# Substitutions in a minibinder against single-stranded DNA-binding protein

The target is a bacterial single-stranded DNA-binding protein.

Target sequence: MYQKIIIVGNLGRDPEMRYMPDGTAVTNFSVATNRRWTDGATGEPRDETTWFRVTVWRKQAEAANQYLSKGSKVLVEGRIKPDPNTGSPKLFTRQDGTVGASYEITADVVRFLSTREEAGYAASSGGGEYSEAAPAQEEDEIPF

Starting binder: GEYDEYELDSEYDRMYEAFFDKFDENFNDLFYSARAEFDRQNAGSQFSEEEEMEQFEDFFEDAFYDRFYDFEYEYQRNQ

Predicted starting complex, target first:
């Protein structure tokens, strides 16, 4: 039997790492994925956000805690962690009484997609003296 | 781009942060209780070392999220 889930998204907050008493590291963080489109009937822009809770173990937990922060872009490969009693996503009740569901992933692979240049872009207001070969920044997203 | 403004602080993220703040001191207690329960439920099981490790991690995640959901329920009642 086989299951794999792969997501690309952004962290909603800084990761939280702990060491088990036996020295094993575990890191938790949340990831938002977005789907955007134009409504065919109204022409209005639409946005759908899906949240995932991610658990990472051992060496990758340490790397995730070191390299990720709020807003970081990440690729996560892993398996869905269901509610053990139902085999479905866990449900929770929001403050306004509506029901939400939690998608939980145990990570097998975490790839860091944010670059120093992307972080610098968000903070930078200035263009350089040159209008550099401007759109090349997409190339810096690859963690090679 | 768009990802820099992708989300307002969601109720989900605020609750998640509050959970970790509250349970920071009790994390080891959760580990020990989960370890003891796992060992009791799997007494006599013949896991390889790697299988046991993966099975316990899965069990711990269940225990962790049960605590989180209990916290979530109380958190929402107190907002």
């Amino acid at each position: 039997m086989y299951q794999k889930i792969i997501i690309v998204g952004n962290l909603g907050r800084d990761p939280e790492m702990r060491y088990m008493p036996d020295g094993t590291a575990v890191t938790n963080f949340s990831v938002a994925t977005n789907r955007r489109w134009t409504d065919g009937a109204t022409g209005e822009p639409r946005d759908e956000t899906t949240w995932f809770r991610v658990t990472v173990w051992r060496k990758q937990a340490e790397a995730a805690n070191q390299y990720l922060s709020k807003g970081s872009k990440v690729l996560v490969e892993g398996r869905i962690k269901p509610d053990p009693n139902t085999g479905s996503p866990k449900l929770f009740t929001r403050q306004d009484g509506t029901v939400g569901a939690s998608y939980e992933i145990t990570a097998d692979v975490v790839r860091f997609l944010s670059t120093r240049e992307e972080a610098g872009y968000a903070a930078s207001s200035g263009g350089g003296e040159y209008s550099e070969a401007a759109p090349a920044q997409e190339e810096d997203e690859i963690p090679f | 781009g768009e990802y820099d403004e992708y989300e307002l602080d969601s109720e989900y993220d605020r609750m998640y942060e509050a959970f970790f703040d509250k349970f920071d001191e009790n994390f080891n207690d959760l580990f020990y209780s989960a370890r003891a329960e796992f060992d009791r439920q799997n007494a006599g099981s013949q896991f390889s070392e790697e299988e046991e490790m993966e099975q316990f991690e899965d069990f711990f995640e269940d225990a962790f999220y049960d605590r989180f959901y209990d916290f979530e329920y109380e958190y929402q009642r107190n907002q």

All structures and binding changes described here are computed predictions, not measurements.

## 1. Y12W+E57L

In the starting binder, Y12 hydrogen-bonds to target R53 and rests against R53 and F92. Binder E57 lies against target W57 and forms a salt bridge with R58.

With Y12W+E57L, predicted binding weakens, and the starting design remains the current lead. The mutant cannot be placed reliably on the target, so its contacts are unknown. Leucine cannot keep the salt bridge and tryptophan needs more room than tyrosine, so either substitution could be responsible.

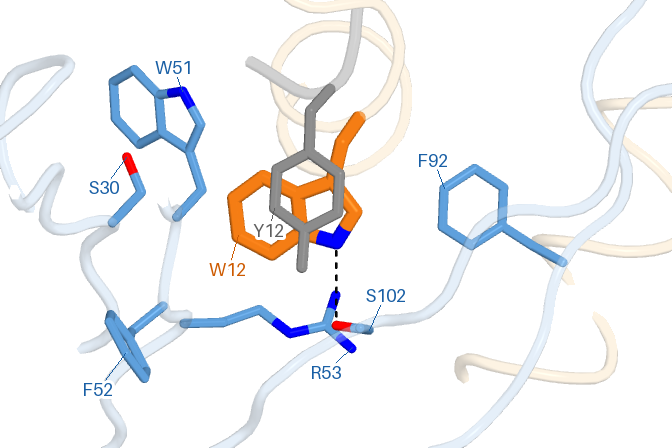
Binder Y12W near target W51, R53 and F92, with the old side chain in gray, the new one in orange and target residues in blue. Throughout, dashed lines are the polar contacts of just the one model drawn; a bond that most other predictions lack is treated as absent in the text.

## 2. D24W+D58E

Binder D24, in helix 1, pairs with target R18. Binder D58, in helix 2, holds target K81 through a salt bridge and a backbone hydrogen bond.

D24W+D58E makes predicted binding weaker, and neither substitution is kept. No dependable bound arrangement emerges. Tryptophan removes a charge partner for R18, while glutamate keeps its charge but carries it farther out, so either pairing may suffer.

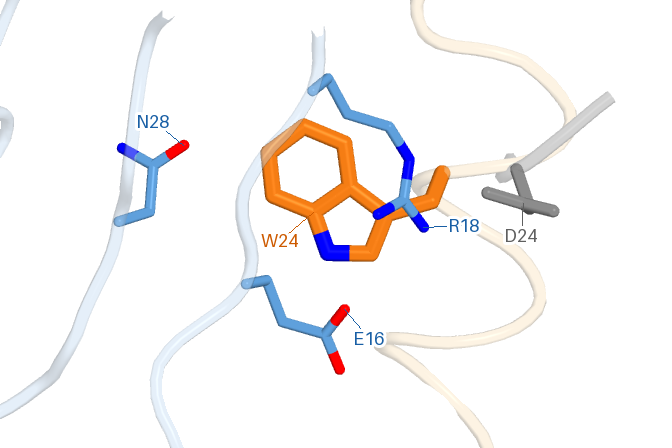
Binder D24W near target E16, R18 and N28, with the mutant overlaid on the earlier design's pose.

## 3. Y12Q

Binder Y12, which contacts target R53 and F92 and hydrogen-bonds to the arginine, now changes alone.

This ring-to-amide substitution in the binder, Y12Q, strengthens predicted binding to the target, and the mutant becomes the current lead. Q12 only grazes R53 and F92, but binder Y69 gains contact with target F92, and binder Y65 with target K90. A slimmer side chain here may let helix 2 settle more closely against the target.

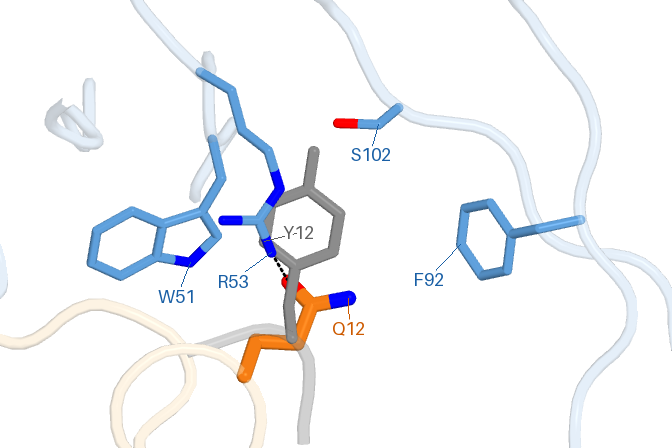
Binder Y12Q near target W51, R53, F92 and S102.

## 4. F31Y+D62E

Binder F31 sits against target M20, P21 and D22. Binder D62 forms a salt bridge with target K81 and touches P84.

F31Y+D62E in the binder: predicted to bind less well than the current lead, and set aside. The mutant's position on the target is uncertain, so contacts cannot explain the loss. Both substitutions are conservative, but a hydroxyl beside a largely nonpolar patch or a longer acid at K81 could each fit poorly.

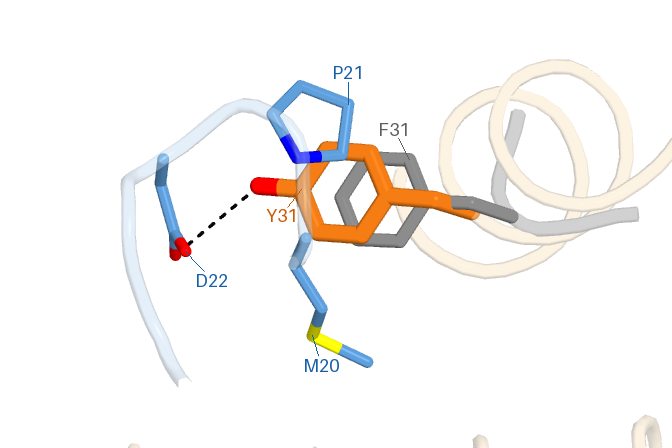
Binder F31Y beside target M20, P21 and D22.

## 5. N28F+Y32V

Binder N28 and Y32, about one turn apart on helix 1, both rest on target loop residue P21.

The N28F+Y32V mutant is predicted to bind far less strongly and is dropped. It has no trustworthy modelled placement. Adding bulk at one position while removing it at the other may spoil the fit around the proline, and valine is also a relatively poor helix former. The two effects cannot be separated.

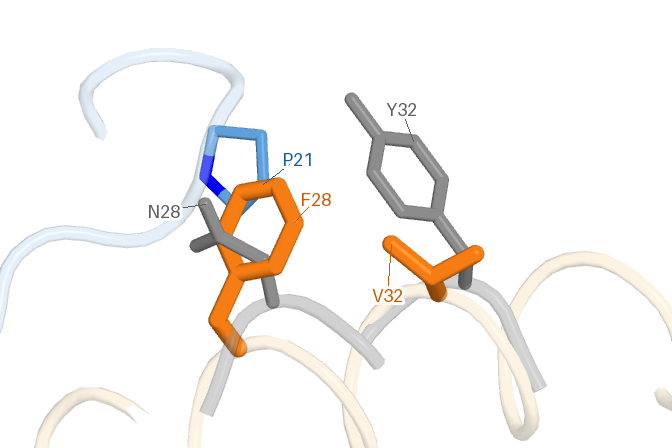
Binder N28F+Y32V around target P21, with the mutant overlaid on the earlier design's pose.

## 6. G1R

Binder G1 begins the N-terminal loop and has no lasting contact with the target.

Consider G1R, which is predicted to leave binding about where it is. The arginine finds no stable partner either, which probably explains why the added charge matters so little. The current lead keeps G1.

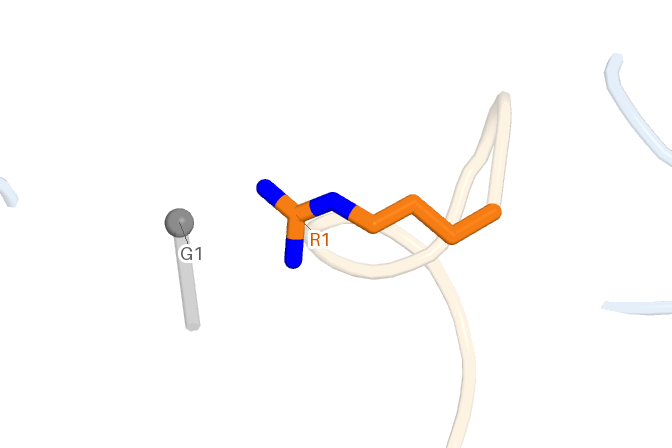
Binder G1R, with the old binder overlaid on the new pose and no target residue near enough to draw.

## 7. D58E

In the current lead, binder D58 forms salt bridges with target R79 and K81, plus a backbone hydrogen bond to K81.

With D58E alone, computed binding weakens, so D58 stays. The complex is too uncertain to show new contacts. Since the charge is unchanged, the shorter reach of aspartate seems to matter. This substitution could also account for the loss in mutant 2, leaving the effect of D24W unresolved.

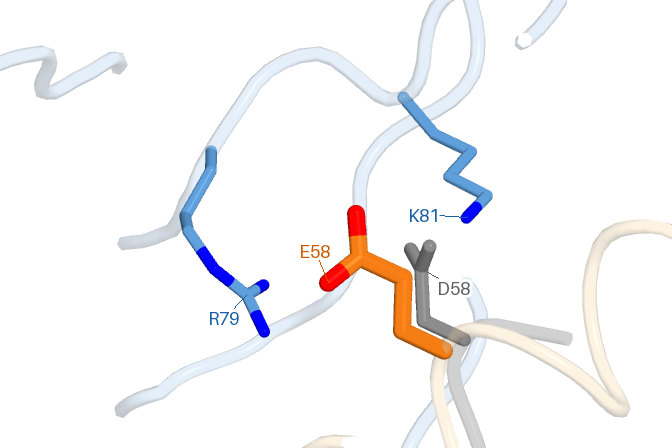
Binder D58E beside target R79 and K81.

## 8. E57Q+D62H

Binder E57 pairs with target R58 and leans on W57, while binder D62 pairs with target K81 and touches P84.

E57Q+D62H makes modelled binding weaker, and the current lead stands. No reliable binding geometry is available. Replacing two acids with largely neutral side chains plausibly costs both salt bridges, though the share of each is unknown.

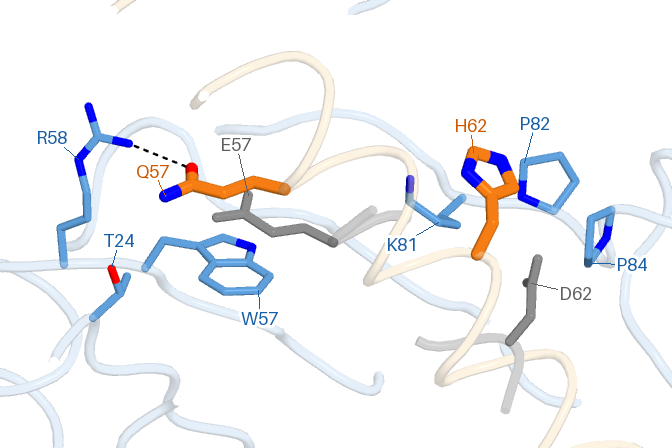
Binder E57Q+D62H near target W57, R58, K81 and P84.

## 9. R77G

Binder R77, near the end of helix 2, makes no consistent contact with the target.

Removing this side chain from the binder with R77G leaves predicted binding essentially as is, and the substitution is not kept. G77 just brushes target Q95. Glycine usually destabilizes helices, but it may cost little this close to the chain's end.

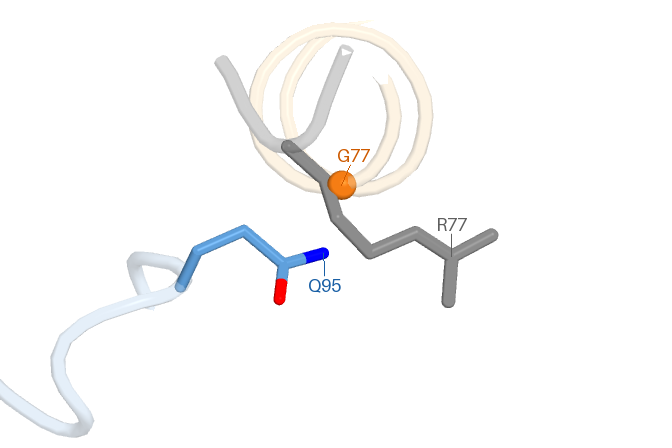
Binder R77G near target Q95.

## 10. D9S

Binder D9, in the loop before helix 1, has only a glancing contact with target W51.

D9S in the binder: predicted to bind better than the current lead, which it replaces. S9 itself has no persistent target contact. Elsewhere, binder Y16 gains a hydrogen bond to target R53, binder Y73 and R77 meet target Q95, and binder Y65 loses contact with target K90. The benefit appears indirect, perhaps because a small neutral residue lets the loop and helices sit differently.

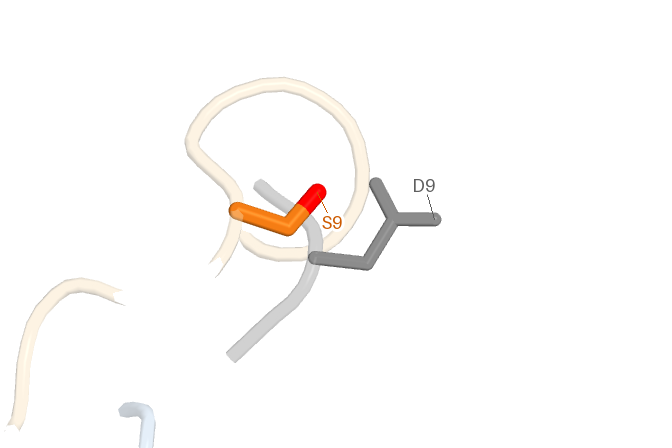
Binder D9S, with no target residue near enough to draw.

## 11. Y3F+Q12Y

Neither binder Y3 nor Q12 steadily touches the target in the current lead. Q12Y restores the starting residue.

The Y3F+Q12Y mutant is expected to bind less strongly and is discarded. F3 lightly contacts the target around W51, R53 and F92, and Y12 regains its hydrogen bond to R53. Binder D13 and Y65 pick up target R13 and K90, respectively. However, binder Y16 loses its bond to R53, and binder Y6 leaves target N10 and G71. The result agrees with mutant 3 in suggesting that a ring at position 12 displaces more useful contacts, although Y3F may contribute.

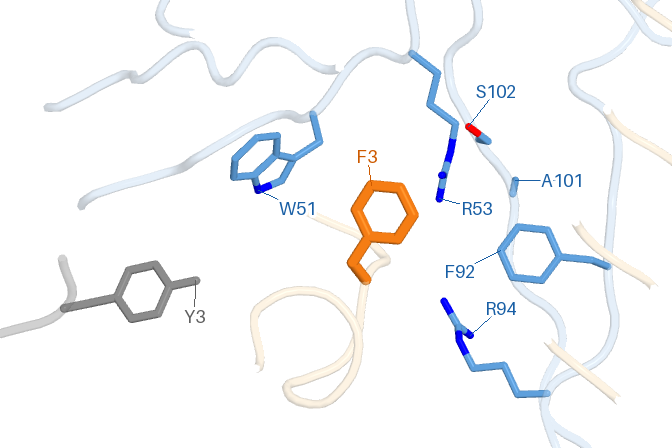
Binder Y3F near target W51, R53 and F92, with the old binder overlaid on the new pose.

## 12. F20Y+E72Q

Binder F20 lies against target E16 and has a backbone hydrogen bond with R18. Binder E72 only skims target R53 and F92.

Consider F20Y+E72Q, which improves predicted binding and gives a new current lead. Both new residues keep their predecessors' contacts. Binder Y69 gains a hydrogen bond to target R53, and binder Q76 gains one to the backbone of target Q95, while binder Y16 stops packing against R53. A small rearrangement around that arginine may help, but neither substitution can be credited alone.

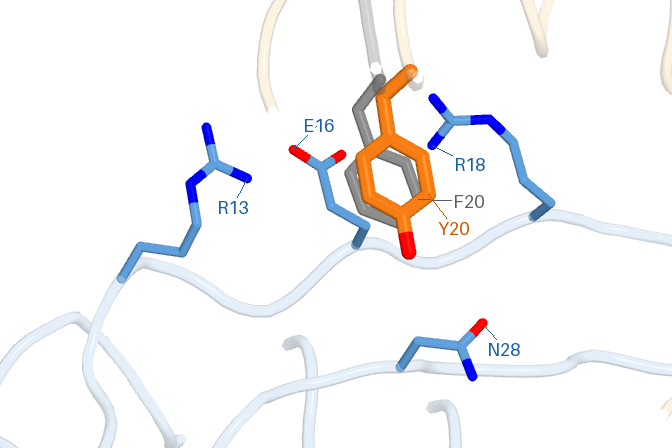
Binder F20Y near target R13, E16, R18 and N28.

## 13. D24T+Y73W

Binder D24 forms a salt bridge with target R18, and binder Y73 lies along target R94 and Q95.

With D24T+Y73W, predicted binding weakens, and neither is carried forward. T24 offers R18 only a hydrogen bond, and W73 makes just a faint contact with target T93. Binder F56 also loses target M20, and binder Q76 and R77 lose interactions with target Q95. Both sites look less well matched, so either could drive the decline.

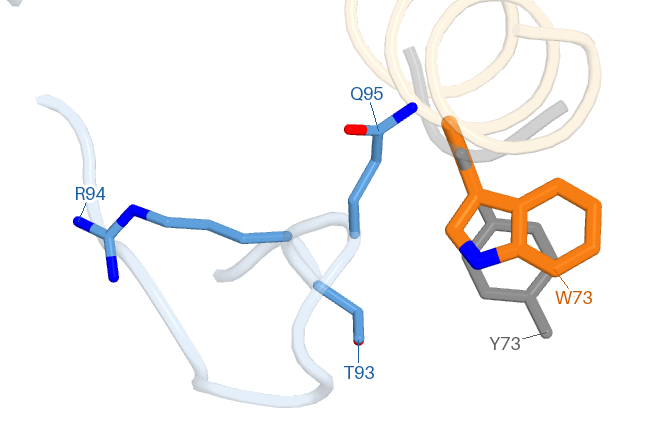
Binder Y73W beside target T93, R94 and Q95.

## 14. Y16E+M53H

Binder Y16 rests against target R13 and hydrogen-bonds to target R53. Binder M53 lies against target R58.

Y16E+M53H makes predicted binding stronger, and this mutant takes over as the current lead. Binder E16 keeps the R13 contact and forms salt bridges with both R13 and R53, while H53 stays against R58 and adds a hydrogen bond. Binder D13 gains a backbone hydrogen bond to target R13, and binder Y69 loses its bond to target E104. Both substitutions give target arginines a more polar partner, a plausible benefit at either site.

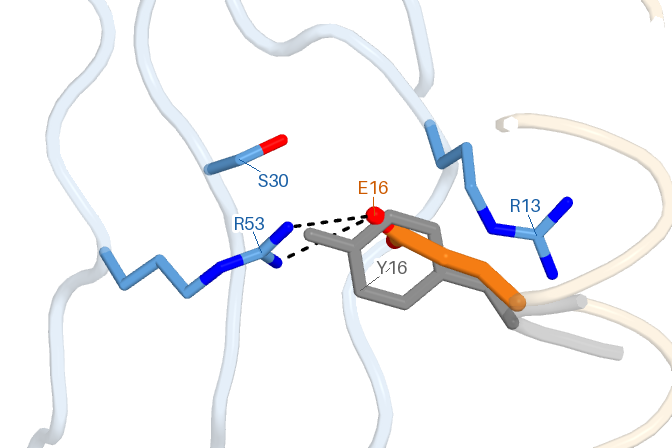
Binder Y16E near target R13, S30 and R53.

## 15. N28D

Binder N28 now makes only marginal contact with target P21.

An amide-to-acid swap in the binder, N28D, leaves computed binding about as is and is not adopted. D28 sits more fully against P21, but proline offers no charge to pair with. Keeping nearly the same size may explain why this is tolerated where N28F+Y32V is not.

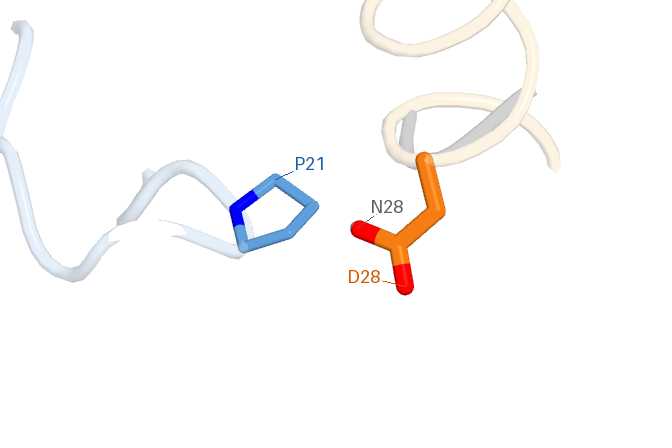
Binder N28D beside target P21.

## 16. E11A+Q76L

Binder E11 has no regular target partner in the current lead, and binder Q76 touches target Q95.

E11A+Q76L in the binder: predicted to be on par with the current lead, which stays. A11 remains unengaged, and L76 preserves the Q95 contact, suggesting that an amide is not required there. Target R13 loses its backbone hydrogen bond with binder D13 and its salt bridge with binder E16, with no evident net cost.

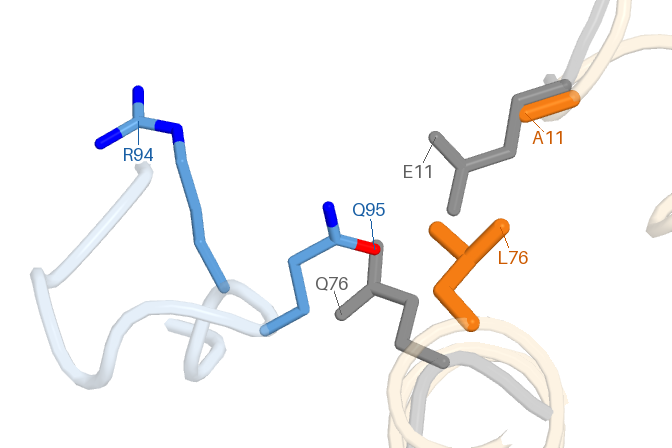
Binder E11A+Q76L, shown with target R94 and Q95.

## 17. E5V+F64W

Binder E5 contacts target N34 and R36, forming a salt bridge with the latter. Binder F64 sits on target N28.

The E5V+F64W mutant is predicted to bind about as strongly and is not retained. V5 keeps only the N34 contact, and W64 still covers target N28. Binder Y69 trades a hydrogen bond to target R53 for one to E104. The loop's salt bridge seems dispensable, unless the larger ring offsets its loss.

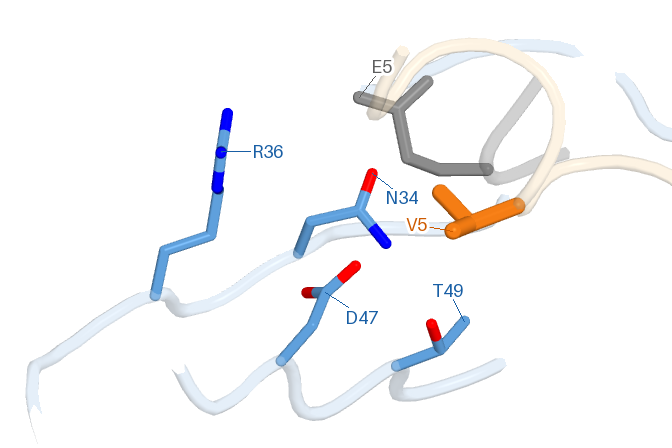
Binder E5V near target N34, R36, D47 and T49.

## 18. E61Y

Binder E61, midway along helix 2, fits against target strand residues T55, W57 and T106 and hydrogen-bonds to the last two.

Consider E61Y, which greatly worsens predicted binding, so E61 stays. Y61 touches target T55, K81 and E104 but makes neither hydrogen bond. Binder Y65 gains a bond to target N28, yet binder D13 and E16 lose polar links to target R13, and binder F27 leaves target Y19. The ring probably cannot reproduce the carboxylate's bonding geometry, and its bulk may shift helix 1 as well.

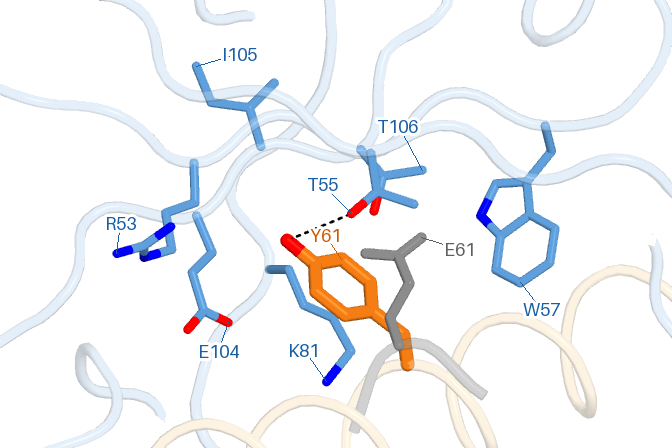
Binder E61Y among target T55, W57, K81, E104 and T106.

## 19. E5P+Y65W

Binder E5 touches target N34 and pairs with R36. Binder Y65 lies against target R53, K90 and E104 and hydrogen-bonds to T55.

With E5P+Y65W, predicted binding holds roughly steady, and the current lead is unchanged. P5 only brushes target R36 and T49. W65 loses the T55 bond but keeps the other contacts and adds target N28. Aromatic coverage may matter more than the hydroxyl at position 65, and the R36 salt bridge again looks optional.

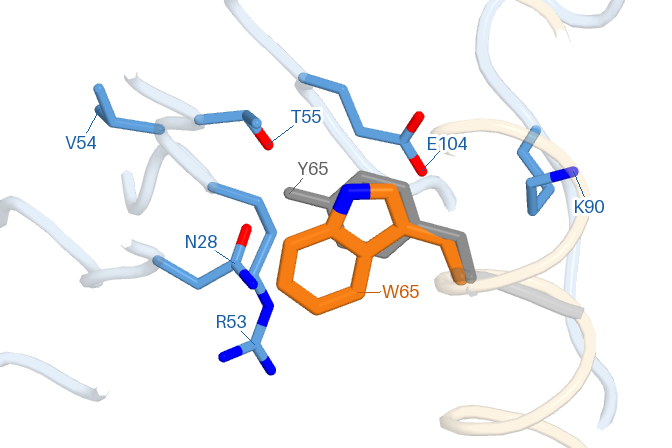
Binder Y65W among target N28, R53, T55, K90 and E104.

## The resulting design

The best design is mutant 14, which carries D9S+Y12Q+Y16E+F20Y+M53H+E72Q. It is predicted to bind far better than the starting binder, and its interface is modelled with confidence.

Final binder: GEYDEYELSSEQDRMEEAFYDKFDENFNDLFYSARAEFDRQNAGSQFSEEEEHEQFEDFFEDAFYDRFYDFQYEYQRNQ

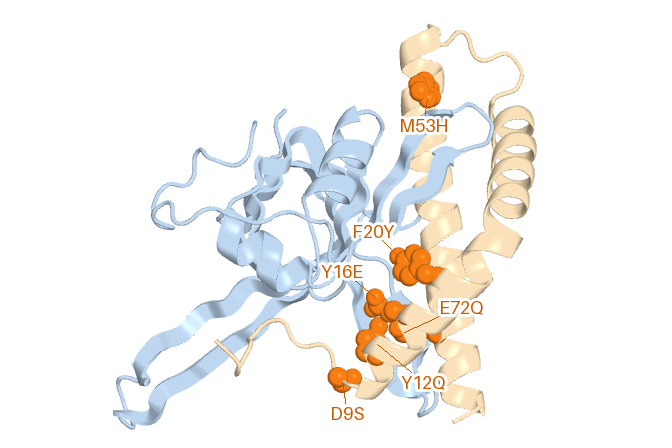
The whole final complex, with the target in pale blue, the binder in pale orange and side chains that differ from the start as orange spheres.

## What this target wants from a binder

The predictions favor acids placed precisely against the target's basic residues. Binder D13 and E16 meet target R13, with E16 also reaching R53. Binder D24 meets target R18, binder E50 and E57 meet target R58, binder D58 and D62 meet target K81, and binder D66 meets target K90. Single substitutions give the clearest evidence for the short aspartate at binder position 58 and for glutamate at 61, where it hydrogen-bonds to target W57 and T106.

Aromatic side chains supply much of the modelled packing. Binder F27, F31, Y32, F56 and F60 cover target M20 and P21, while binder Y65, F68 and Y69 surround target R53, and binder Y73 lies along target T93 to Q95. Modest, neutral polar residues are favored at binder positions 9 and 12, even without steady contacts of their own. Y16E+M53H and F20Y+E72Q are supported only as pairs.

The predictions argue against a ring at binder position 12 or 61 and against a longer acid at 58. Paired substitutions also caution against reshaping the surface around target P21 or removing the acids at binder positions 24, 57 and 62. Binder positions 1, 5 and 11 appear tolerant of the substitutions tried, with no predicted gain.